Mutational analysis of a nanobody designed against a glutaredoxin-dependent arsenate reductase

Target, arsenate reductase from a Flavobacteriaceae bacterium: MLIYHNPRCRKSREALDYLNQLNIDLSIILYLSNPLNKKNIIDLLSKLKIKAIDLVRKNELLWKSDYSKKILNEDEVISIIIDNPKLIERPVIEYKETAVIARPIEKLYDFLKNIKP

Starting nanobody: QVQLVESGGGLVQAGGSLRLACIASGRTDSIHFTAWFRQAPGKEREFVAAILLEDGSTYYGESVKGRFTISRDNAKNTVYLQMNRLKPEDTAVYFCAATNSGRVTVKEASSYNFWGQGTQVTVSS

Residues are numbered sequentially along each chain, without an antibody numbering scheme. The site on the target comprises a strand running from Leu26 to Ile29, a helix bearing Arg13, Leu16 and Asn20, and loop residues including His5, Pro7, Asn23 and Leu30. The nanobody's CDR3 lies along the strand, CDR2 faces the helix and Pro7, and CDR1 meets Ile28 and Leu30. All structures and effects described here are computational predictions, not measurements.

Mutations always refer to the nanobody, and their contact partners belong to the target. Each variant is built on and compared with the current lead, initially the starting design.

For Glu54Leu + Gly102Asp, predicted binding gets far worse. In the lead, Glu54 of CDR2 rests against Pro7, and Gly102 of CDR3 forms a main-chain hydrogen bond with Leu30. The variant cannot be placed reliably on the target, so its contacts are unknown. A carboxylate may be costly beside this nonpolar stretch, but the two mutations cannot be separated.

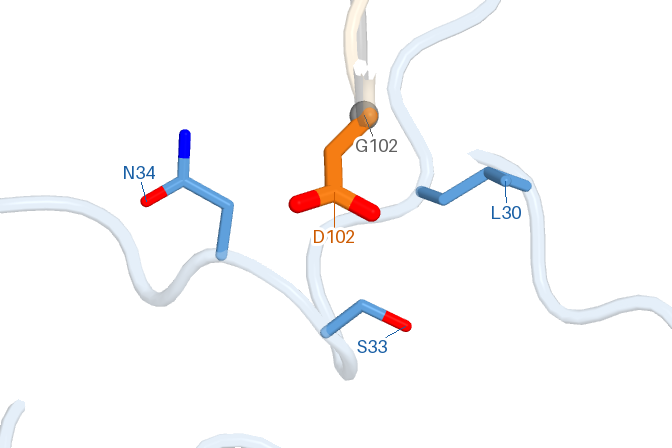
Gly102Asp near target Leu30, Ser33 and Asn34, with the old side chain in gray, the new one in orange and target residues in blue. Throughout, dashed lines are the polar contacts of just the one model drawn; the text counts only contacts that most of the models share.

Glu54Gln + Gly102Trp is evaluated next, and predicted affinity worsens. Gln54 keeps the Pro7 contact, while Trp102 retains the main-chain bond to Leu30 and reaches Ile29 and Asn34. Elsewhere, the nanobody's Glu62 loses its packing against Asn23 and Lys107 its hydrogen bond to the same residue. The bulky indole may shift the binder, gaining contact at one edge at the expense of another.

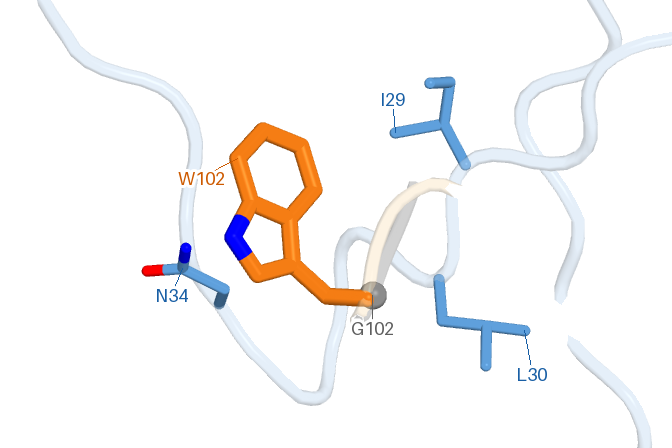
Gly102Trp with target Ile29, Leu30 and Asn34.

The result for Glu54Trp + Val106Tyr is that modelled binding deteriorates sharply. Large aromatics replace the glutamate beside Pro7 and the CDR3 valine against Ile28, and no dependable binding mode emerges. Crowding at either position is a plausible cause.

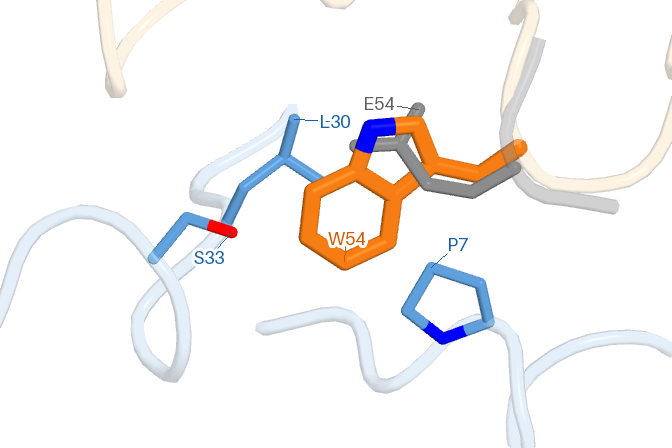
Glu54Trp with target Pro7, Leu30 and Ser33.

With Tyr59Glu + Gly102Asp in place, the nanobody is predicted to underperform the current lead by a wide margin. The ring of Tyr59, in CDR2, covers Leu16, Asn20 and Ile28, so glutamate would bring charge to a largely hydrophobic patch. The complex is too uncertain to interpret. Both variants containing Asp102 fare badly, which casts suspicion on it without isolating it.

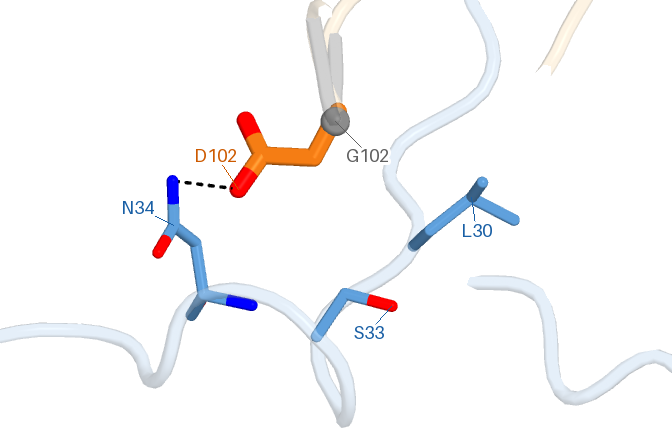
Gly102Asp with target Leu30, Ser33 and Asn34.

If Thr105Ser + Val106Ile is introduced, binding is expected to be comparable. Ser105 preserves the hydroxyl and its hydrogen bond to Ser27, and Ile106 sits against Ile28 as valine does, although the nanobody's Tyr59 loses touch with Ile28. These conservative CDR3 mutations appear tolerated together, and the starting design remains the lead.

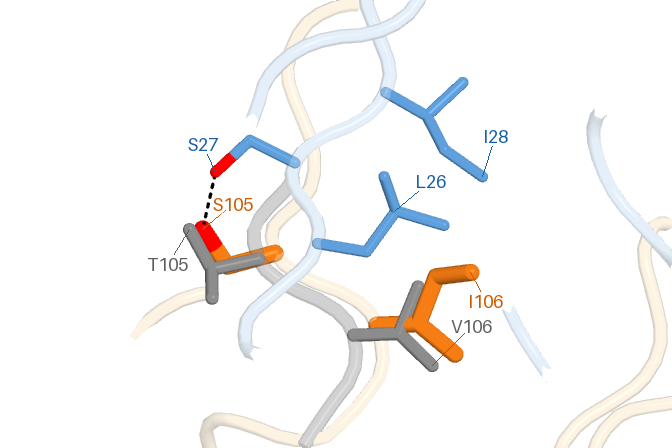
Thr105Ser + Val106Ile with target Leu26, Ser27 and Ile28.

For Arg103Phe + Val106Ile, predicted binding gets better. Arg103 of CDR3 leans on Ile29, whereas Phe103 lies against Leu2 and Ser27. Ile106 keeps the Ile28 contact and adds a main-chain hydrogen bond with Leu26, while Tyr59 again parts from Ile28. An uncharged ring probably suits this strand surface, and the extra bond extends the strand pairing, though neither mutation is tested alone here. This variant becomes the current lead.

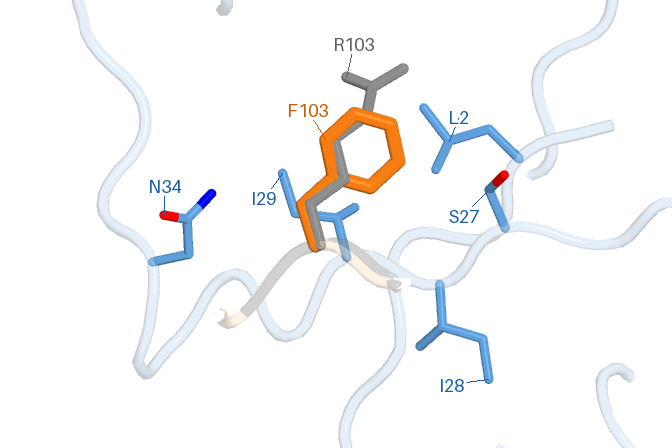
Arg103Phe with target Leu2, Ser27, Ile28, Ile29 and Asn34.

Asp55Tyr is evaluated alone, and predicted affinity is roughly maintained. Asp55 of CDR2 hydrogen-bonds to His5 and contacts Pro7 and Arg13. Tyrosine gives up that bond, keeps the other two contacts and adds Arg8. The nanobody's Glu54 also gains a salt bridge with Arg8, and Leu52 touches Pro7. Gains and losses seem to cancel, and the mutation is not retained.

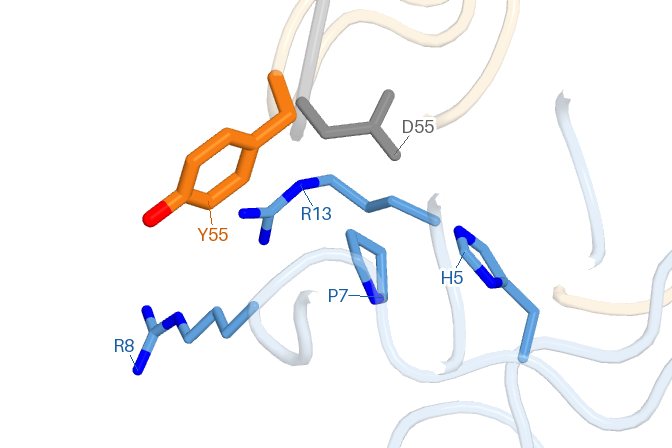
Asp55Tyr with target His5, Pro7, Arg8 and Arg13.

The result for His32Lys + Phe103Arg is that modelled binding deteriorates. Lys32 in CDR1 meets Leu30 as histidine does, but the restored Arg103 trades Leu2 and Ser27 for Ile29. The nanobody's Phe33 picks up Leu30, while Asp55 loses its bond to His5. The decline fits a preference for phenylalanine at 103, although the lysine may contribute.

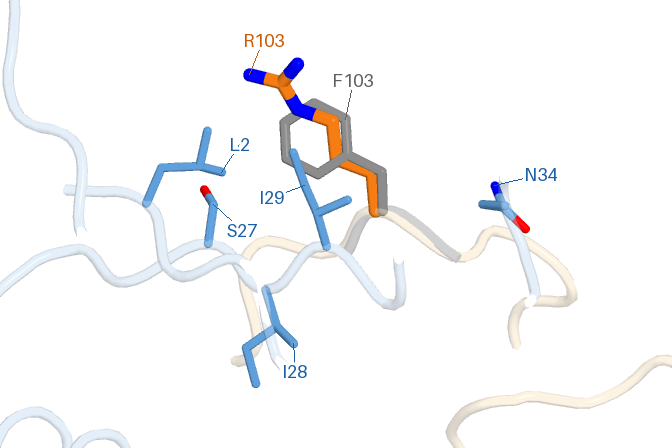
Phe103Arg with target Leu2, Ser27, Ile28, Ile29 and Asn34.

With Glu54Phe + Asp55Tyr in place, the nanobody is predicted to fall far short of the current lead. Phe54 contacts Pro7 and Arg8, Leu52 gains Pro7, and Tyr55 hydrogen-bonds to Arg13 but engages neither His5 nor Pro7. In CDR3, Ile106 loses its bond to Leu26. Since Tyr55 alone is neutral, the penalty likely arises from Phe54 or the combination, which removes both acidic side chains next to the target's Arg8 and Arg13.

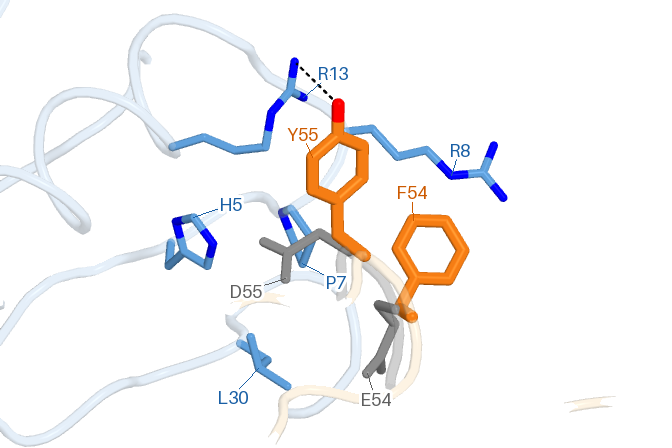
Glu54Phe + Asp55Tyr with target His5, Pro7, Arg8, Arg13 and Leu30.

If Ser57Gly is introduced, binding is expected to be better. Ser57 of CDR2 only grazes Leu16, and glycine makes no consistent target contact, so the contacts do not explain the gain. Glycine may let the loop adopt a more favorable backbone conformation. The mutation is carried forward.

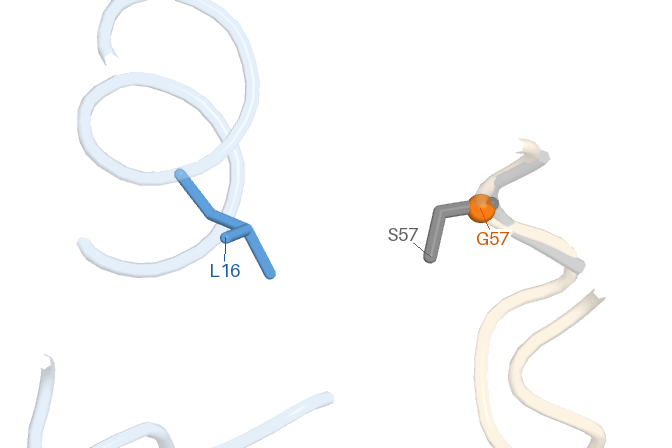
Ser57Gly with target Leu16.

For Thr58His + Tyr59Ser, predicted binding gets better. His58 keeps the backbone hydrogen bond that threonine makes to Asn20, and Ser59 stays against Asn20 while giving up Leu16. Elsewhere, the nanobody's Phe33 gains Leu30, framework Glu62 settles against Asn23, and framework Lys65 hydrogen-bonds to the backbone of Gln21. Removing the tyrosine ring may allow a closer approach to the helix, but credit belongs to the pair, and both mutations join the lead.

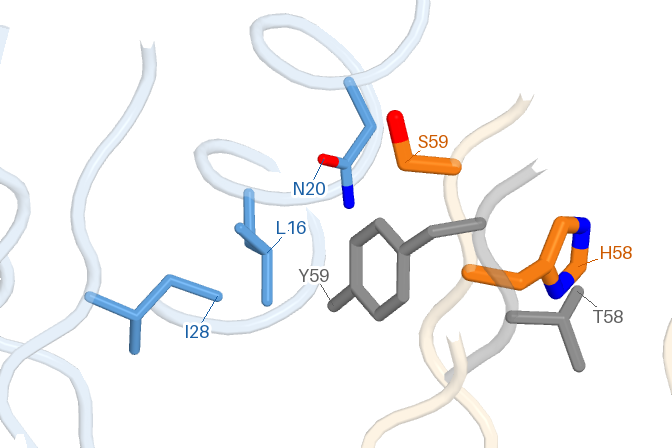
Thr58His + Tyr59Ser with target Leu16, Asn20 and Ile28.

His32Ala + Leu52Trp is evaluated next, and predicted affinity worsens greatly. Both original residues contact Leu30. Alanine no longer reaches the target consistently, and Trp52 in CDR2 lies against Leu16 and Ile28 instead. The nanobody also loses the bonds from Asp55 to His5 and from Lys65 to Gln21, along with the contact of Ser59 with Asn20. Uncovering Leu30 and wedging an indole near the helix could both contribute.

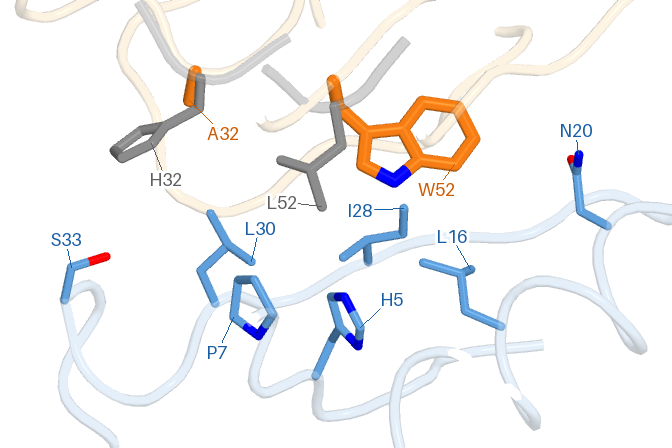
His32Ala + Leu52Trp with target His5, Pro7, Leu16, Asn20, Ile28, Leu30 and Ser33.

The result for Phe33Asp is that modelled binding deteriorates severely. Phe33 of CDR1 spans Ile28 and Leu30, and with aspartate there the model finds no trustworthy arrangement of the two proteins. This single mutation probably both removes hydrophobic packing and sets a charge against aliphatic side chains that cannot solvate it.

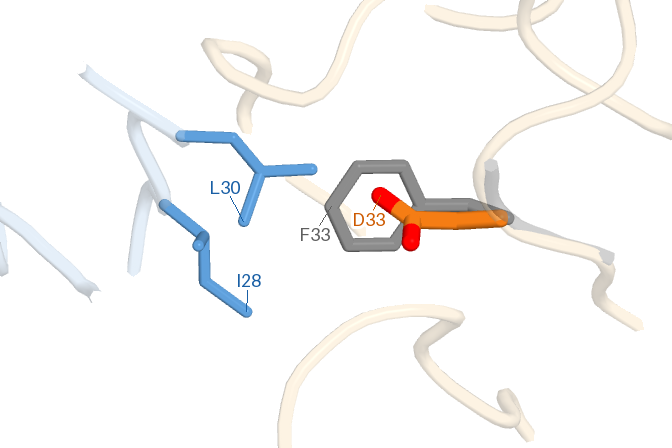
Phe33Asp, laid onto the earlier design's pose, with target Ile28 and Leu30.

With Phe103Asn in place, the nanobody is predicted to underperform the current lead. Phe103 by now covers Leu2, Ser27 and Ile29, whereas the smaller, polar asparagine reaches only Ile29, as arginine does. This isolates position 103 and supports the value of a broad nonpolar side chain there.

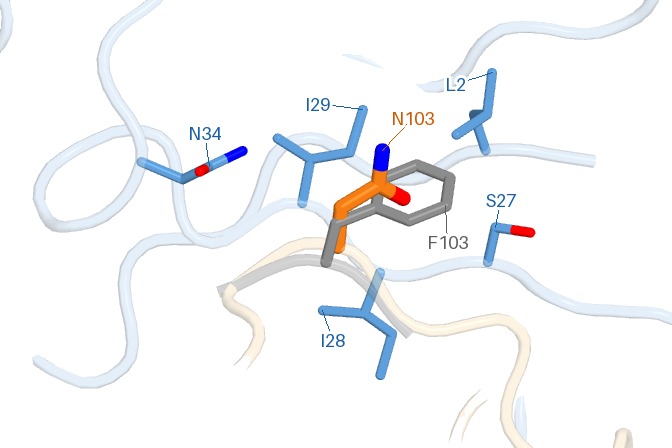
Phe103Asn with target Leu2, Ser27, Ile28, Ile29 and Asn34.

If Val104Met is introduced, binding is expected to be much poorer. Both residues form the main-chain hydrogen bond from CDR3 to Ile28, and the only contact lost is that of the nanobody's Phe33 with Leu30. This explains the size of the drop only partly. Beta-branched valine may hold the strand conformation better than long, flexible methionine.

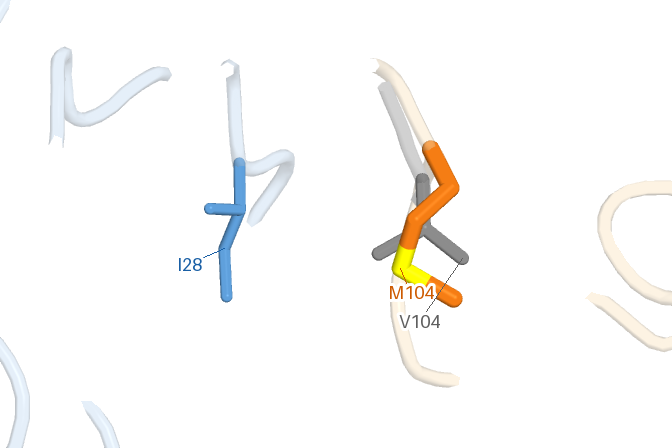
Val104Met with target Ile28.

The best design overall carries Ser57Gly + Thr58His + Tyr59Ser + Arg103Phe + Val106Ile. It is predicted to bind far better than the starting nanobody, with a confidently modelled interface.

Final nanobody: QVQLVESGGGLVQAGGSLRLACIASGRTDSIHFTAWFRQAPGKEREFVAAILLEDGGHSYGESVKGRFTISRDNAKNTVYLQMNRLKPEDTAVYFCAATNSGFVTIKEASSYNFWGQGTQVTVSS

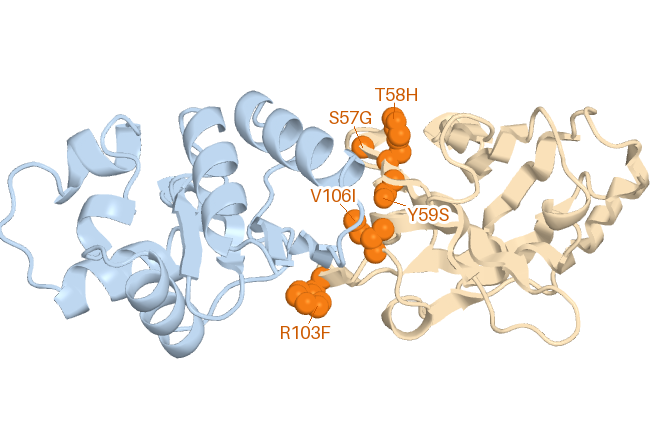
The whole final complex, with the target in pale blue, the nanobody in pale orange and side chains that differ from the start as orange spheres.

The predictions favor a binder whose CDR3 pairs with the target's strand, with main-chain bonds from Gly102, Val104 and Ile106 to Leu30, Ile28 and Leu26, respectively. Along that loop they favor phenylalanine at 103, valine at 104, a small hydroxyl residue at 105 and a branched aliphatic residue at 106. The target's Ile28 and Leu30 are best kept covered by the binder's Phe33, with His32 and Leu52 alongside. In CDR2, the models prefer glycine at 57, the His58 and Ser59 pair against Asn20, and some acidic character at 54 or 55 near the target's arginines. They disfavor aspartate at 33, asparagine at 103 and methionine at 104. Aspartate at 102 and large aromatics at 52, 54, 102 or 106 also merit caution, although each is tested only in combination.